# Side-chain replacements in a minibinder against a DUF4240 protein

The binder covers a patch where helices of the target, a DUF4240 domain-containing protein, meet a long loop near its C-terminus. This surface mixes charged side chains with aromatic rings.

Target sequence: MNENSFWQLIEACGPARPDPEGDELADALASRLMSGPVAAVIGFAEQLAWALYRLDRREYGADLSGDAFLYSRAAVVAAGRAEFESVLGDPALFRPYRDGLVWAEALLYVPDRAYGHLTGEPWDRRTRYSCESYSNSAGWARA

Starting binder, 92 residues: MSEEEVVERVNRKMREVRHNKEFQKELLKKGKKKVSKELIEELLKKFEEYLKENGISEDLREILLKDFRKLLEEFGKRGFDVEEVADFIIRP

Co-folded model of the target and the binder:
């Protein structure tokens, strides 16, 4: 799954109404991925991790716990490509997500849910980039 | 283990402590515990030594210690045994 297809899928599954914690988006994504090949799940997980990794920087998350920062970054991804690119270009736009009002924890479990459904096995794979907070070490180095 | 792998492992363990209700029930089976500021500082020193032994950079050690302190202070106030929390996070 390439980056364009990843964002197209996110936007196709986006709910028409407010979606606290990203639950409706995550259910729609999991349902779509459960209907397709395992390779699409792996590719989705890779693109999700890459998006989260690019936001894993001191200017976004310096004052957040690792978990809060992860959930806030997931909410930026859940908001779609335009918002993600805007926040990536301007850390000030991350502020609403940092205050904990907008989280999308459910998005993080989509690969596990779809992979488990298709294979009967737990998601035990590593992505090329880690989504875990502080894994993008260059983004946390002092200037 | 690489710096990235250590960071991943630490984050997953901290998440387990913060969000796994069954794990939290296991930690409280012996009843609530009191916490002292001195104990928290001792555990922070142990975590810093663990991070240094695993090759974690000074910048990442600063951030991880800040997060670890928040975890211990929060869970200590809730009556969790912070020594067991720290041990779970540090042990292989």
């Amino acid at each position: 799954m390439n980056e364009n297809s990843f964002w197209q899928l996110i936007e196709a599954c986006g709910p028409a109404r407010p979606d606290p914690e990203g639950d409706e988006l995550a259910d729609a994504l999991a349902s779509r991925l459960m209907s397709g090949p395992v390779a699409a799940v792996i590719g989705f997980a890779e693109q999700l991790a890459w998006a989260l990794y690019r936001l894993d920087r001191r200017e976004y998350g310096a004052d957040l716990s690792g978990d809060a920062f992860l959930y806030s970054r997931a909410a930026v991804v859940a908001a779609g490509r335009a918002e993600f690119e805007s926040v990536l270009g301007d850390p000030a736009l991350f502020r609403p997500y940092r205050d904990g009002l907008v989280w999308a924890e459910a998005l993080l479990y989509v690969p596990d849910r779809a992979y488990g459904h298709l294979t009967g096995e737990p998601w035990d794979r590593r992505t090329r980039y880690s989504c875990e907070s502080y894994s993008n070490s260059a983004g946390w180095a002092r200037a | 283990m690489s710096e990235e792998e250590v960071v991943e492992r630490v984050n997953r363990k901290m998440r387990e402590v913060r969000h796994n209700k069954e794990f939290q029930k296991e930690l409280l089976k012996k009843g609530k515990k009191k916490v002292s500021k001195e104990l928290i500082e001792e555990l922070l020193k142990k975590f810093e030594e663990y991070l240094k032994e695993n090759g974690i950079s000074e910048d990442l050690r600063e951030i991880l210690l800040k997060d670890f302190r928040k975890l211990l202070e929060e869970f200590g106030k809730r009556g969790f045994d912070v020594e067991e929390v720290a041990d779970f996070i540090i042990r292989p």

The binder's helix 1 faces the target's Asp67 and the loop around Glu132, while helix 4 runs from Arg142 past Trp140 and Tyr134 to Asp63. Each mutant is built on the running best and compared with it. All structures and outcomes here come from computation, and no affinity has been measured.

## Asp59Glu

Binder Asp59, on helix 4, rests against the target's Ala141 and Arg142, holding the arginine by a salt bridge and a backbone hydrogen bond. Replacing it with glutamate is predicted to be severely damaging. Only packing against Arg142 survives, suggesting that the extra methylene pushes the carboxylate out of register.

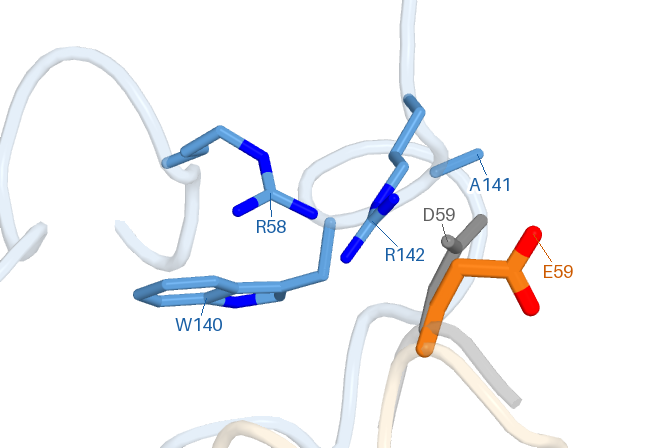
Asp59Glu beside target Trp140, Ala141 and Arg142, with the old side chain gray, the new one orange and target residues blue. Throughout, dashed lines are the polar contacts of just the one model drawn; a bond that most other predictions lack is treated as absent in the text.

## Asn11Glu

On helix 1, binder Asn11 hydrogen-bonds to the backbone of target Ser133. The prediction for glutamate is strongly damaging, and the binder has no reliable placement. A carboxylate cannot donate a hydrogen bond and may be repelled by the target's nearby Glu132.

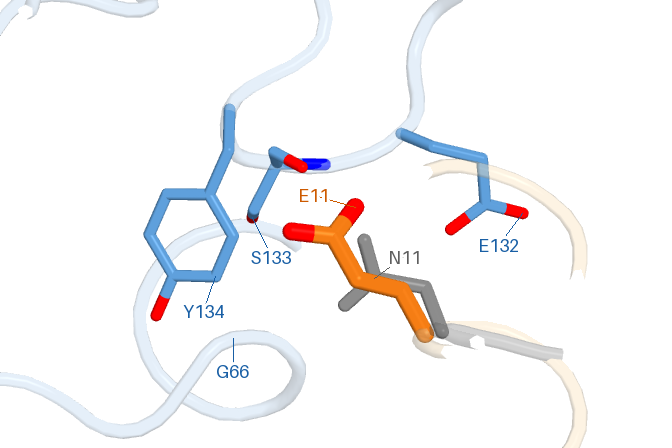
Asn11Glu laid onto the earlier pose, near target Glu132, Ser133 and Tyr134.

## Asn11Leu/Arg18Leu

Leucines replace binder Asn11, the partner of target Ser133, and Arg18, which forms a salt bridge with target Asp67. Together they are predicted to be very damaging, leaving the docking uncertain. Leucine can make neither polar interaction, but which loss matters more is unresolved.

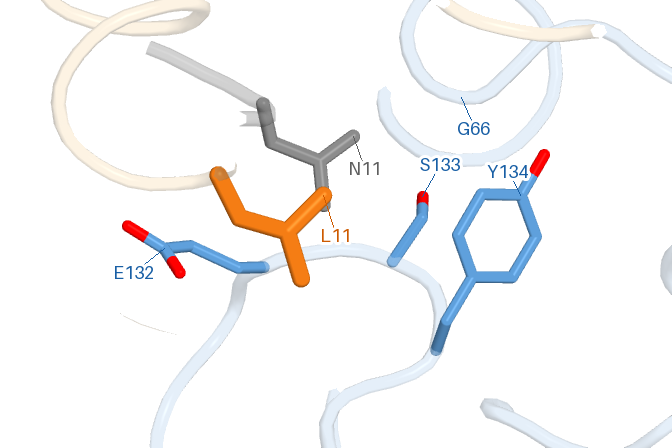
Asn11Leu with target Gly66, Glu132, Ser133 and Tyr134.

## His19Ser/Asp59Lys

Binder His19 leans on the target's Asp67 and Tyr71, while Asp59 pairs with its Arg142. This mutant is predicted to be severely damaging, and no trustworthy complex emerges. Lysine would bring a positive charge up to Arg142, though losing the histidine ring may also contribute.

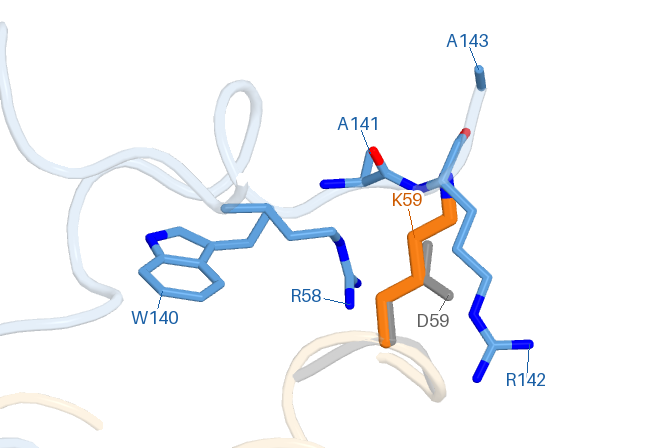
Asp59Lys laid onto the earlier pose, near target Arg58, Trp140 and Arg142.

## His19Gln/Lys70Pro

Glutamine replaces the binder histidine lying against target Asp67 and Tyr71, and proline replaces Lys70, which hydrogen-bonds to the backbone of target Asp63. A strongly damaging effect is predicted, with no dependable pose. Proline lacks the lysine's amine and could distort helix 4, but its effect is not separated from the glutamine's.

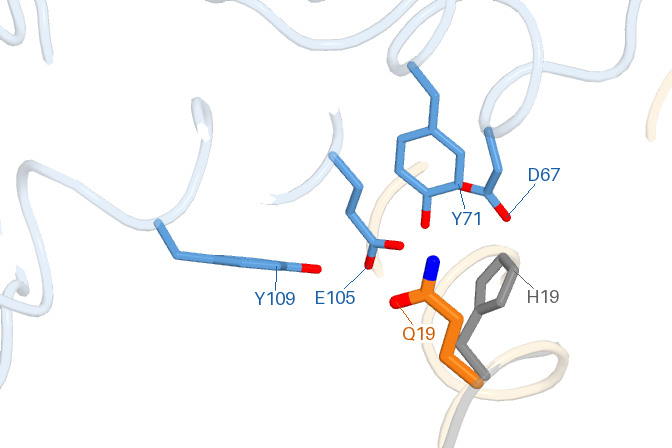
His19Gln laid onto the earlier pose, beside target Asp67 and Tyr71.

## Met14Tyr/Arg15Lys

Binder Met14 only grazes target Asp67, whereas Arg15 packs against it and forms a salt bridge with Glu132. The pair of replacements is predicted to be highly damaging, and the binder's position becomes unclear. Tyrosine may crowd the interface, or lysine may be a poor substitute for arginine's broad guanidinium group.

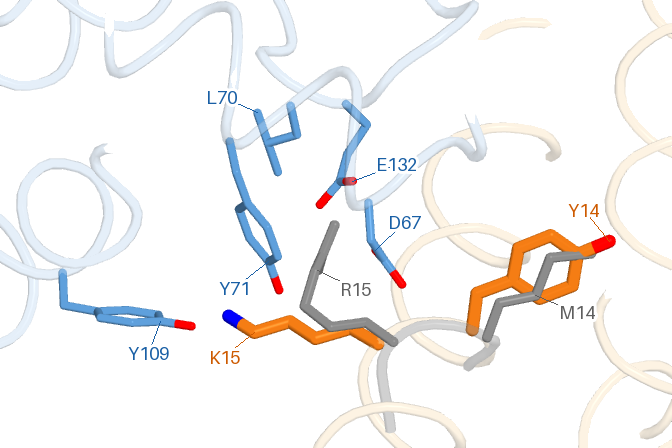
Met14Tyr/Arg15Lys laid onto the earlier pose, near target Asp67, Tyr71 and Glu132.

## Glu8Phe/Arg15Val

Binder Glu8 pairs with target Arg126, hydrogen-bonds to Ser130 and touches Glu132, which is also the salt-bridge partner of binder Arg15. Making both hydrophobic is predicted to be severely damaging. No credible pose remains, perhaps because helix 1 loses its charge pairing with the loop, although neither replacement can be singled out.

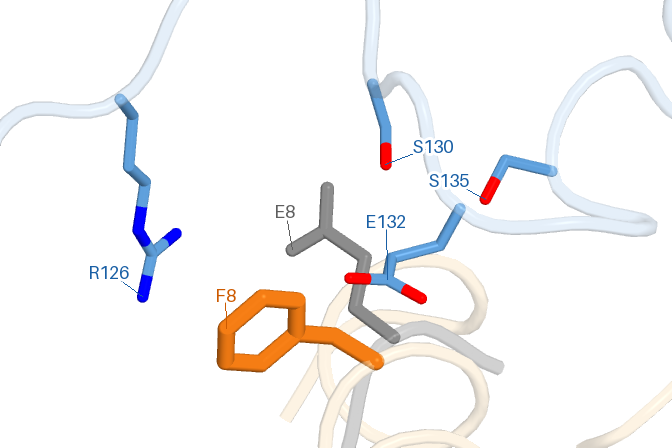
Glu8Phe with target Arg126, Ser130 and Glu132.

## Lys66Arg

Binder Lys66, on helix 4, forms a salt bridge with target Asp63. Arginine here is predicted to be damaging. It merely packs against Asp63 and hydrogen-bonds to the backbone of Ala62, while binder Glu4 picks up contact with target Ser135. These gains apparently do not repay the lost ion pair.

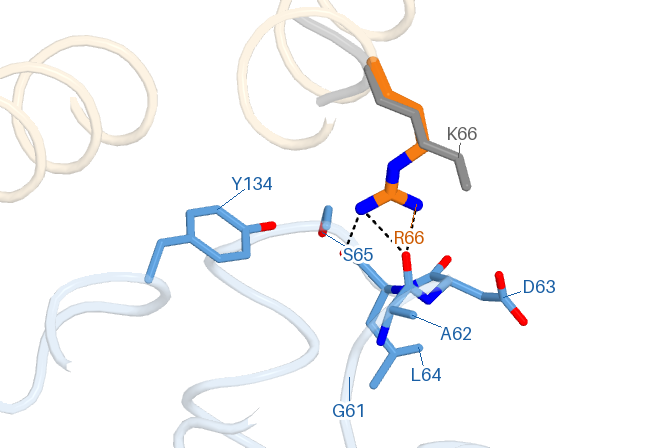
Lys66Arg beside target Ala62 and Asp63.

## Val7Ile/Lys29Glu

Binder Val7 sits against the target's Tyr134, and Lys29, on helix 2, has no persistent target contact. The combination is predicted to be advantageous and becomes the running best. Ile7 still meets Tyr134, and Glu29 makes no lasting contact. An extra methyl might improve the fit against the ring, or the charge reversal might act indirectly; the contacts do not decide between them.

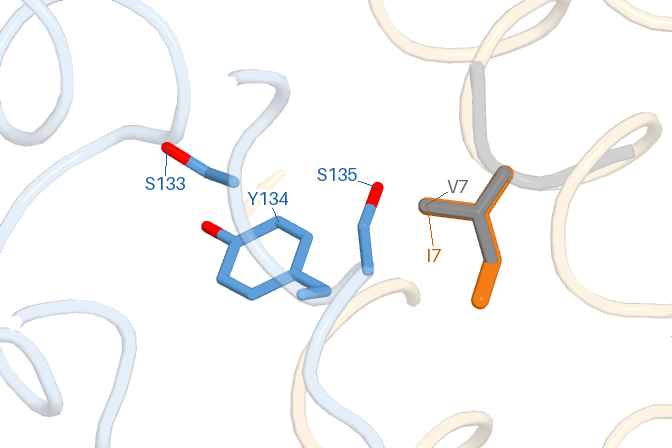
Val7Ile with target Ser133, Tyr134 and Ser135.

## Arg15Lys

In the running best, binder Arg15 forms a salt bridge with target Glu132. Lysine, now the sole replacement, is predicted to be strongly damaging. It loses the bridge and only brushes target Tyr71. Positive charge alone seems insufficient without arginine's reach and hydrogen-bonding geometry, which could also explain the result for Met14Tyr/Arg15Lys.

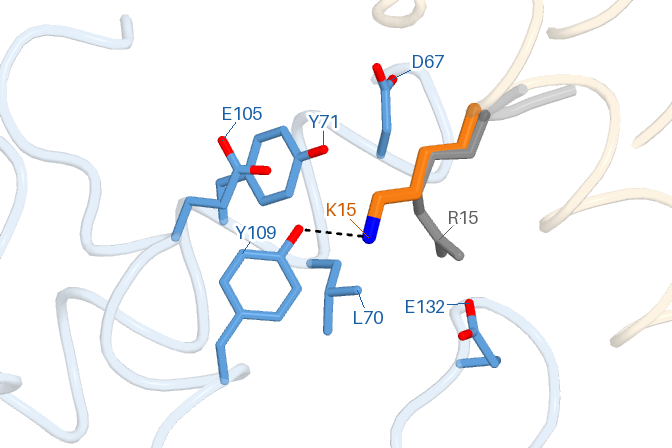
Arg15Lys among target Asp67, Tyr71 and Glu132.

## Ile63Pro

Binder Ile63, on helix 4, packs against the target's Arg58, Tyr134 and Trp140. Proline is predicted to be advantageous, and this mutant takes over as the running best. Pro63 keeps both aromatic partners but leaves Arg58. Elsewhere, binder Ile7 gains contact with target Ser135, and Lys66 loses a hydrogen bond to the backbone of target Ala62. Proline often stacks well on aromatic rings, which may outweigh its usual cost in a helix.

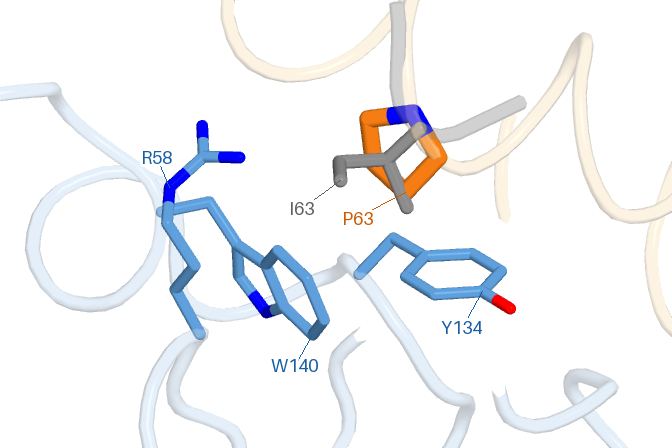
Ile63Pro with target Arg58, Tyr134 and Trp140.

## Ile7Tyr/Arg18Asn

Binder Ile7 now touches target Tyr134 and Ser135, and Arg18 pairs with target Asp67. For this mutant the prediction is severely damaging, without a convincing docked arrangement. Tyrosine may be too bulky against the loop, and the short, neutral asparagine cannot keep the salt bridge; either could be responsible.

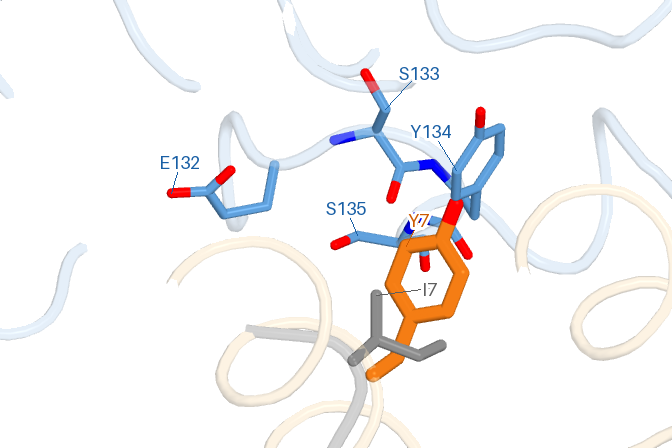
Ile7Tyr laid onto the earlier pose, near target Tyr134 and Ser135.

## Glu8Tyr/Asn11Arg

Binder Glu8 engages the target's Arg126, Ser130 and Glu132, while Asn11 touches Glu132 and hydrogen-bonds to the Ser133 backbone. Replacing both is predicted to be advantageous, so they enter the running best. Tyr8 lies against Arg126 and Glu132. Arg11 packs against Gly66, Glu132 and Tyr134 and forms a salt bridge with target Asp67.

The binder's Asp59 and Asp67 gain packing against target Arg142 and Tyr134, respectively, while Glu4 loses it at Ser130 and Ile7 at Ser135. Trading an acid for a ring and adding a cation plausibly suits this acidic stretch, though the credit cannot be divided.

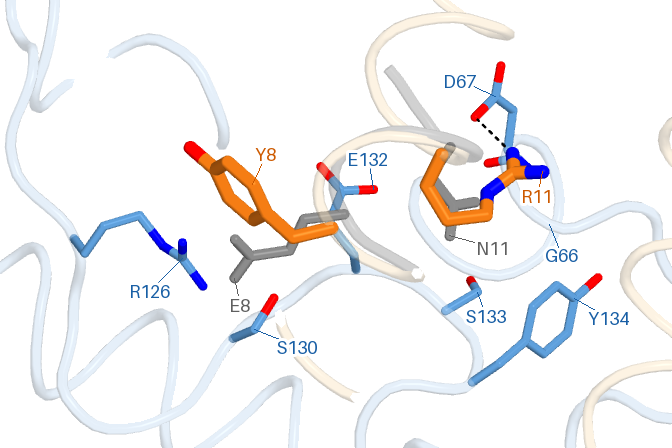
Glu8Tyr/Asn11Arg with target Asp67, Arg126, Glu132 and Tyr134.

## Arg11Thr/Arg18Tyr

Binder Arg11 spans the target's Asp67 and the loop at Glu132 and Tyr134, while Arg18 now makes only glancing contact with Asp67. This double replacement is predicted to be highly damaging, and the pose is left undetermined. Threonine is too short to make that span, and removing both arginines probably weakens attraction to the acidic patch.

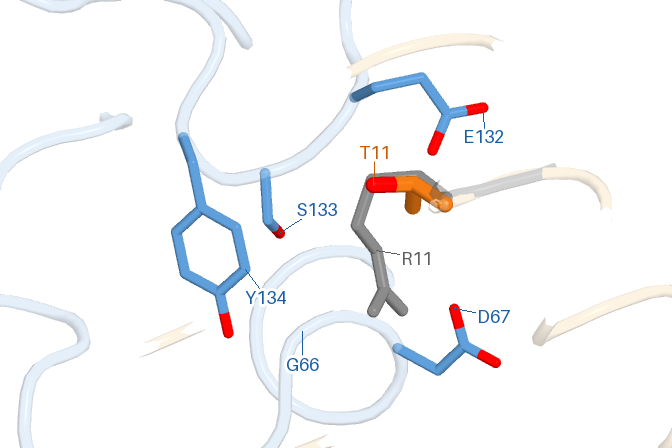
Arg11Thr laid onto the earlier pose, near target Asp67, Glu132 and Tyr134.

## Tyr8Glu/Asp67Glu

Binder Tyr8 rests on target Arg126 and Glu132. The binder's own Asp67, on helix 4, packs against target Ser65 and Tyr134 and hydrogen-bonds to Tyr134 and the Gly66 backbone. Two glutamates are predicted to be severely damaging. The binder docks differently, and neither holds a steady target contact. Glu8 was compatible with the original pose, so suspicion falls on lengthening Asp67, although Glu8 was then accompanied by Asn11 rather than Arg11.

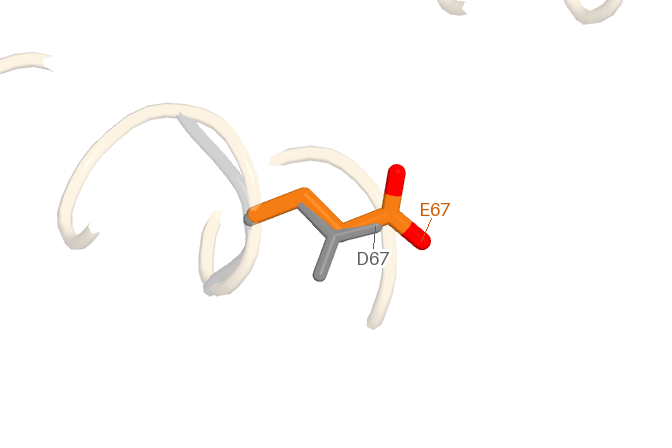
Asp67Glu with the old binder laid onto the new pose, and no target residue close enough to draw.

## Glu4Ile/Glu62His

Binder Glu4 skims target Arg128 and Ser130, whereas Glu62 forms salt bridges with Arg58 and Arg142. The outcome is predicted to be damaging. Ile4 just brushes Ser130 and Ser135, and His62 finds no stable partner. Binder Ile7 regains target Ser135, but Asp59 loses its backbone hydrogen bond to target Arg58, and binder Asp67 its packing against Tyr134. Removing the acid between the arginines is the likelier cause, though it is not tested alone.

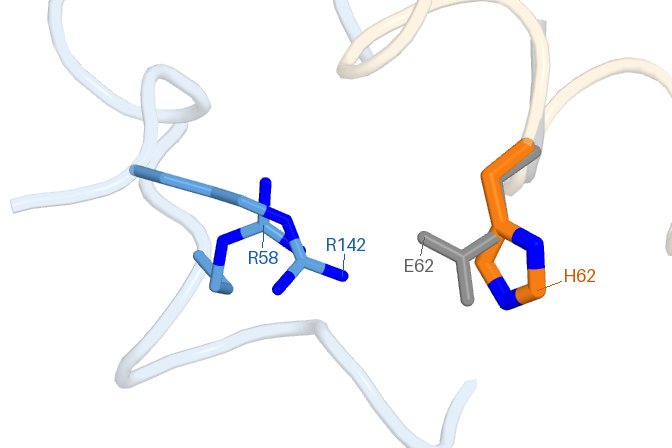
Glu62His with target Arg58 and Arg142.

## Ile7Met

Binder Ile7 packs against target Tyr134. Methionine is predicted to be strongly damaging, although it still touches that ring. Binder His19 gains a hydrogen bond to target Tyr71, while binder Asp67 stops packing against Tyr134. These small shifts hardly explain so large an effect; a compact, branched side chain may simply seat the ring better.

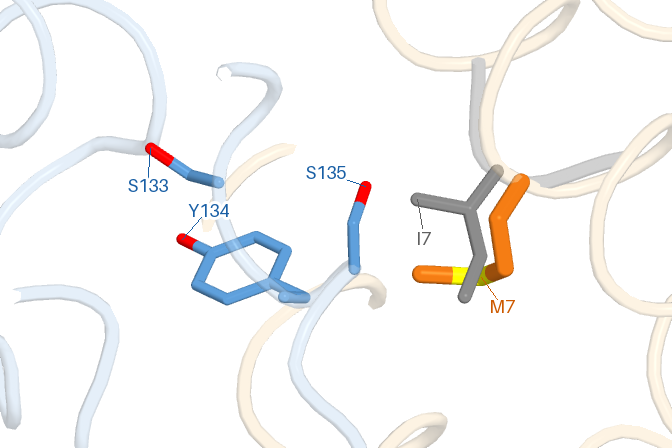
Ile7Met beside target Ser133, Tyr134 and Ser135.

## Glu3Tyr/Arg15Tyr

Binder Glu3 makes marginal contact with target Ser137, while Arg15 now forms salt bridges with both target Asp67 and Glu132. Tyrosines at these positions are predicted to be very damaging. The binder adopts another pose, with Tyr3 grazing target Glu132 and Ser135, and Tyr15 hydrogen-bonding to Asp23 and packing against Glu105, Ala106 and Tyr109. Loss of the arginine is a plausible cause, given the result for lysine alone, but Tyr3 may contribute.

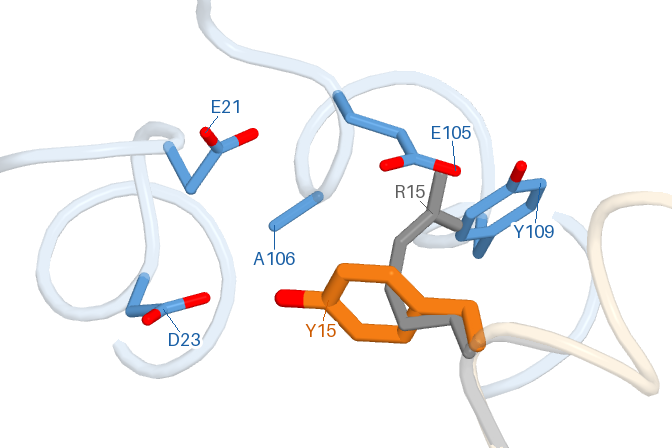
Arg15Tyr with the old binder laid onto the new pose, near target Asp23, Glu105, Ala106 and Tyr109.

## Arg12Glu

Binder Arg12, on helix 1, only just reaches target Glu132. Reversing its charge is predicted to be severely damaging, and the binder cannot be placed with confidence. So slight a contact explains little, but electrostatics acts at a distance, and glutamate probably repels the acidic patch.

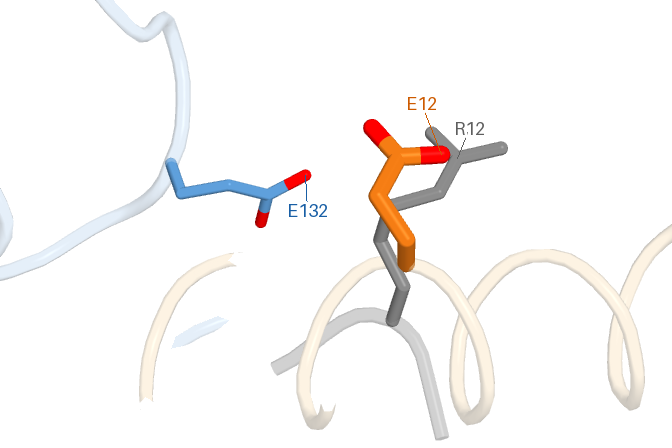
Arg12Glu near target Glu132.

## What this target asks of a binder

The best design overall carries Val7Ile/Glu8Tyr/Asn11Arg/Lys29Glu/Ile63Pro. It is predicted to be far better than the starting binder, with a confidently modelled interface.

Final sequence: MSEEEVIYRVRRKMREVRHNKEFQKELLEKGKKKVSKELIEELLKKFEEYLKENGISEDLREPLLKDFRKLLEEFGKRGFDVEEVADFIIRP

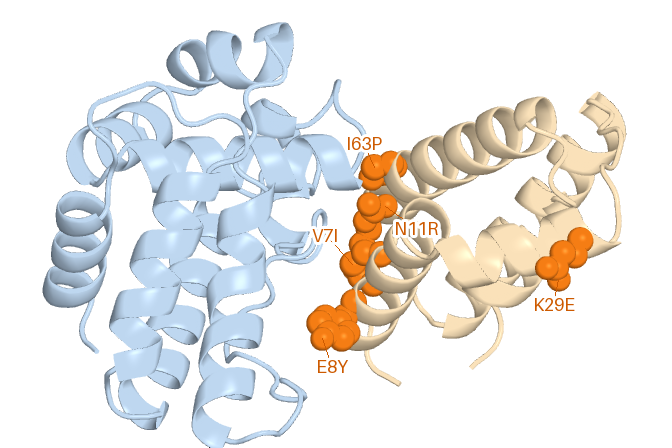
The final complex, with the target pale blue, the binder pale orange and side chains that differ from the start as orange spheres.

On binder helix 1, the predictions favor positive charge facing the target's Asp67 and Glu132: arginine at 15, arginine at 11 in combination with Tyr8, and a retained Arg12. Toward target Arg126, Tyr8 supplies packing and binder Glu5 a salt bridge.

Around the target's Tyr134 and Trp140, they favor compact nonpolar side chains, namely binder Ile7 and Pro63, alongside the unchanged and untested Leu60 and Leu64. Helix 4 also appears to need precisely placed acids: Asp59 and Glu62 toward target Arg58 and Arg142, and Asp67 toward target Gly66 and Tyr134.

The predictions argue against acids at binder positions 11 and 12, a long flexible side chain at 7, and assuming that equal charge makes residues interchangeable. Asp59Glu, Arg15Lys and Lys66Arg each preserve charge, yet each loses a modelled salt bridge and is predicted to be damaging.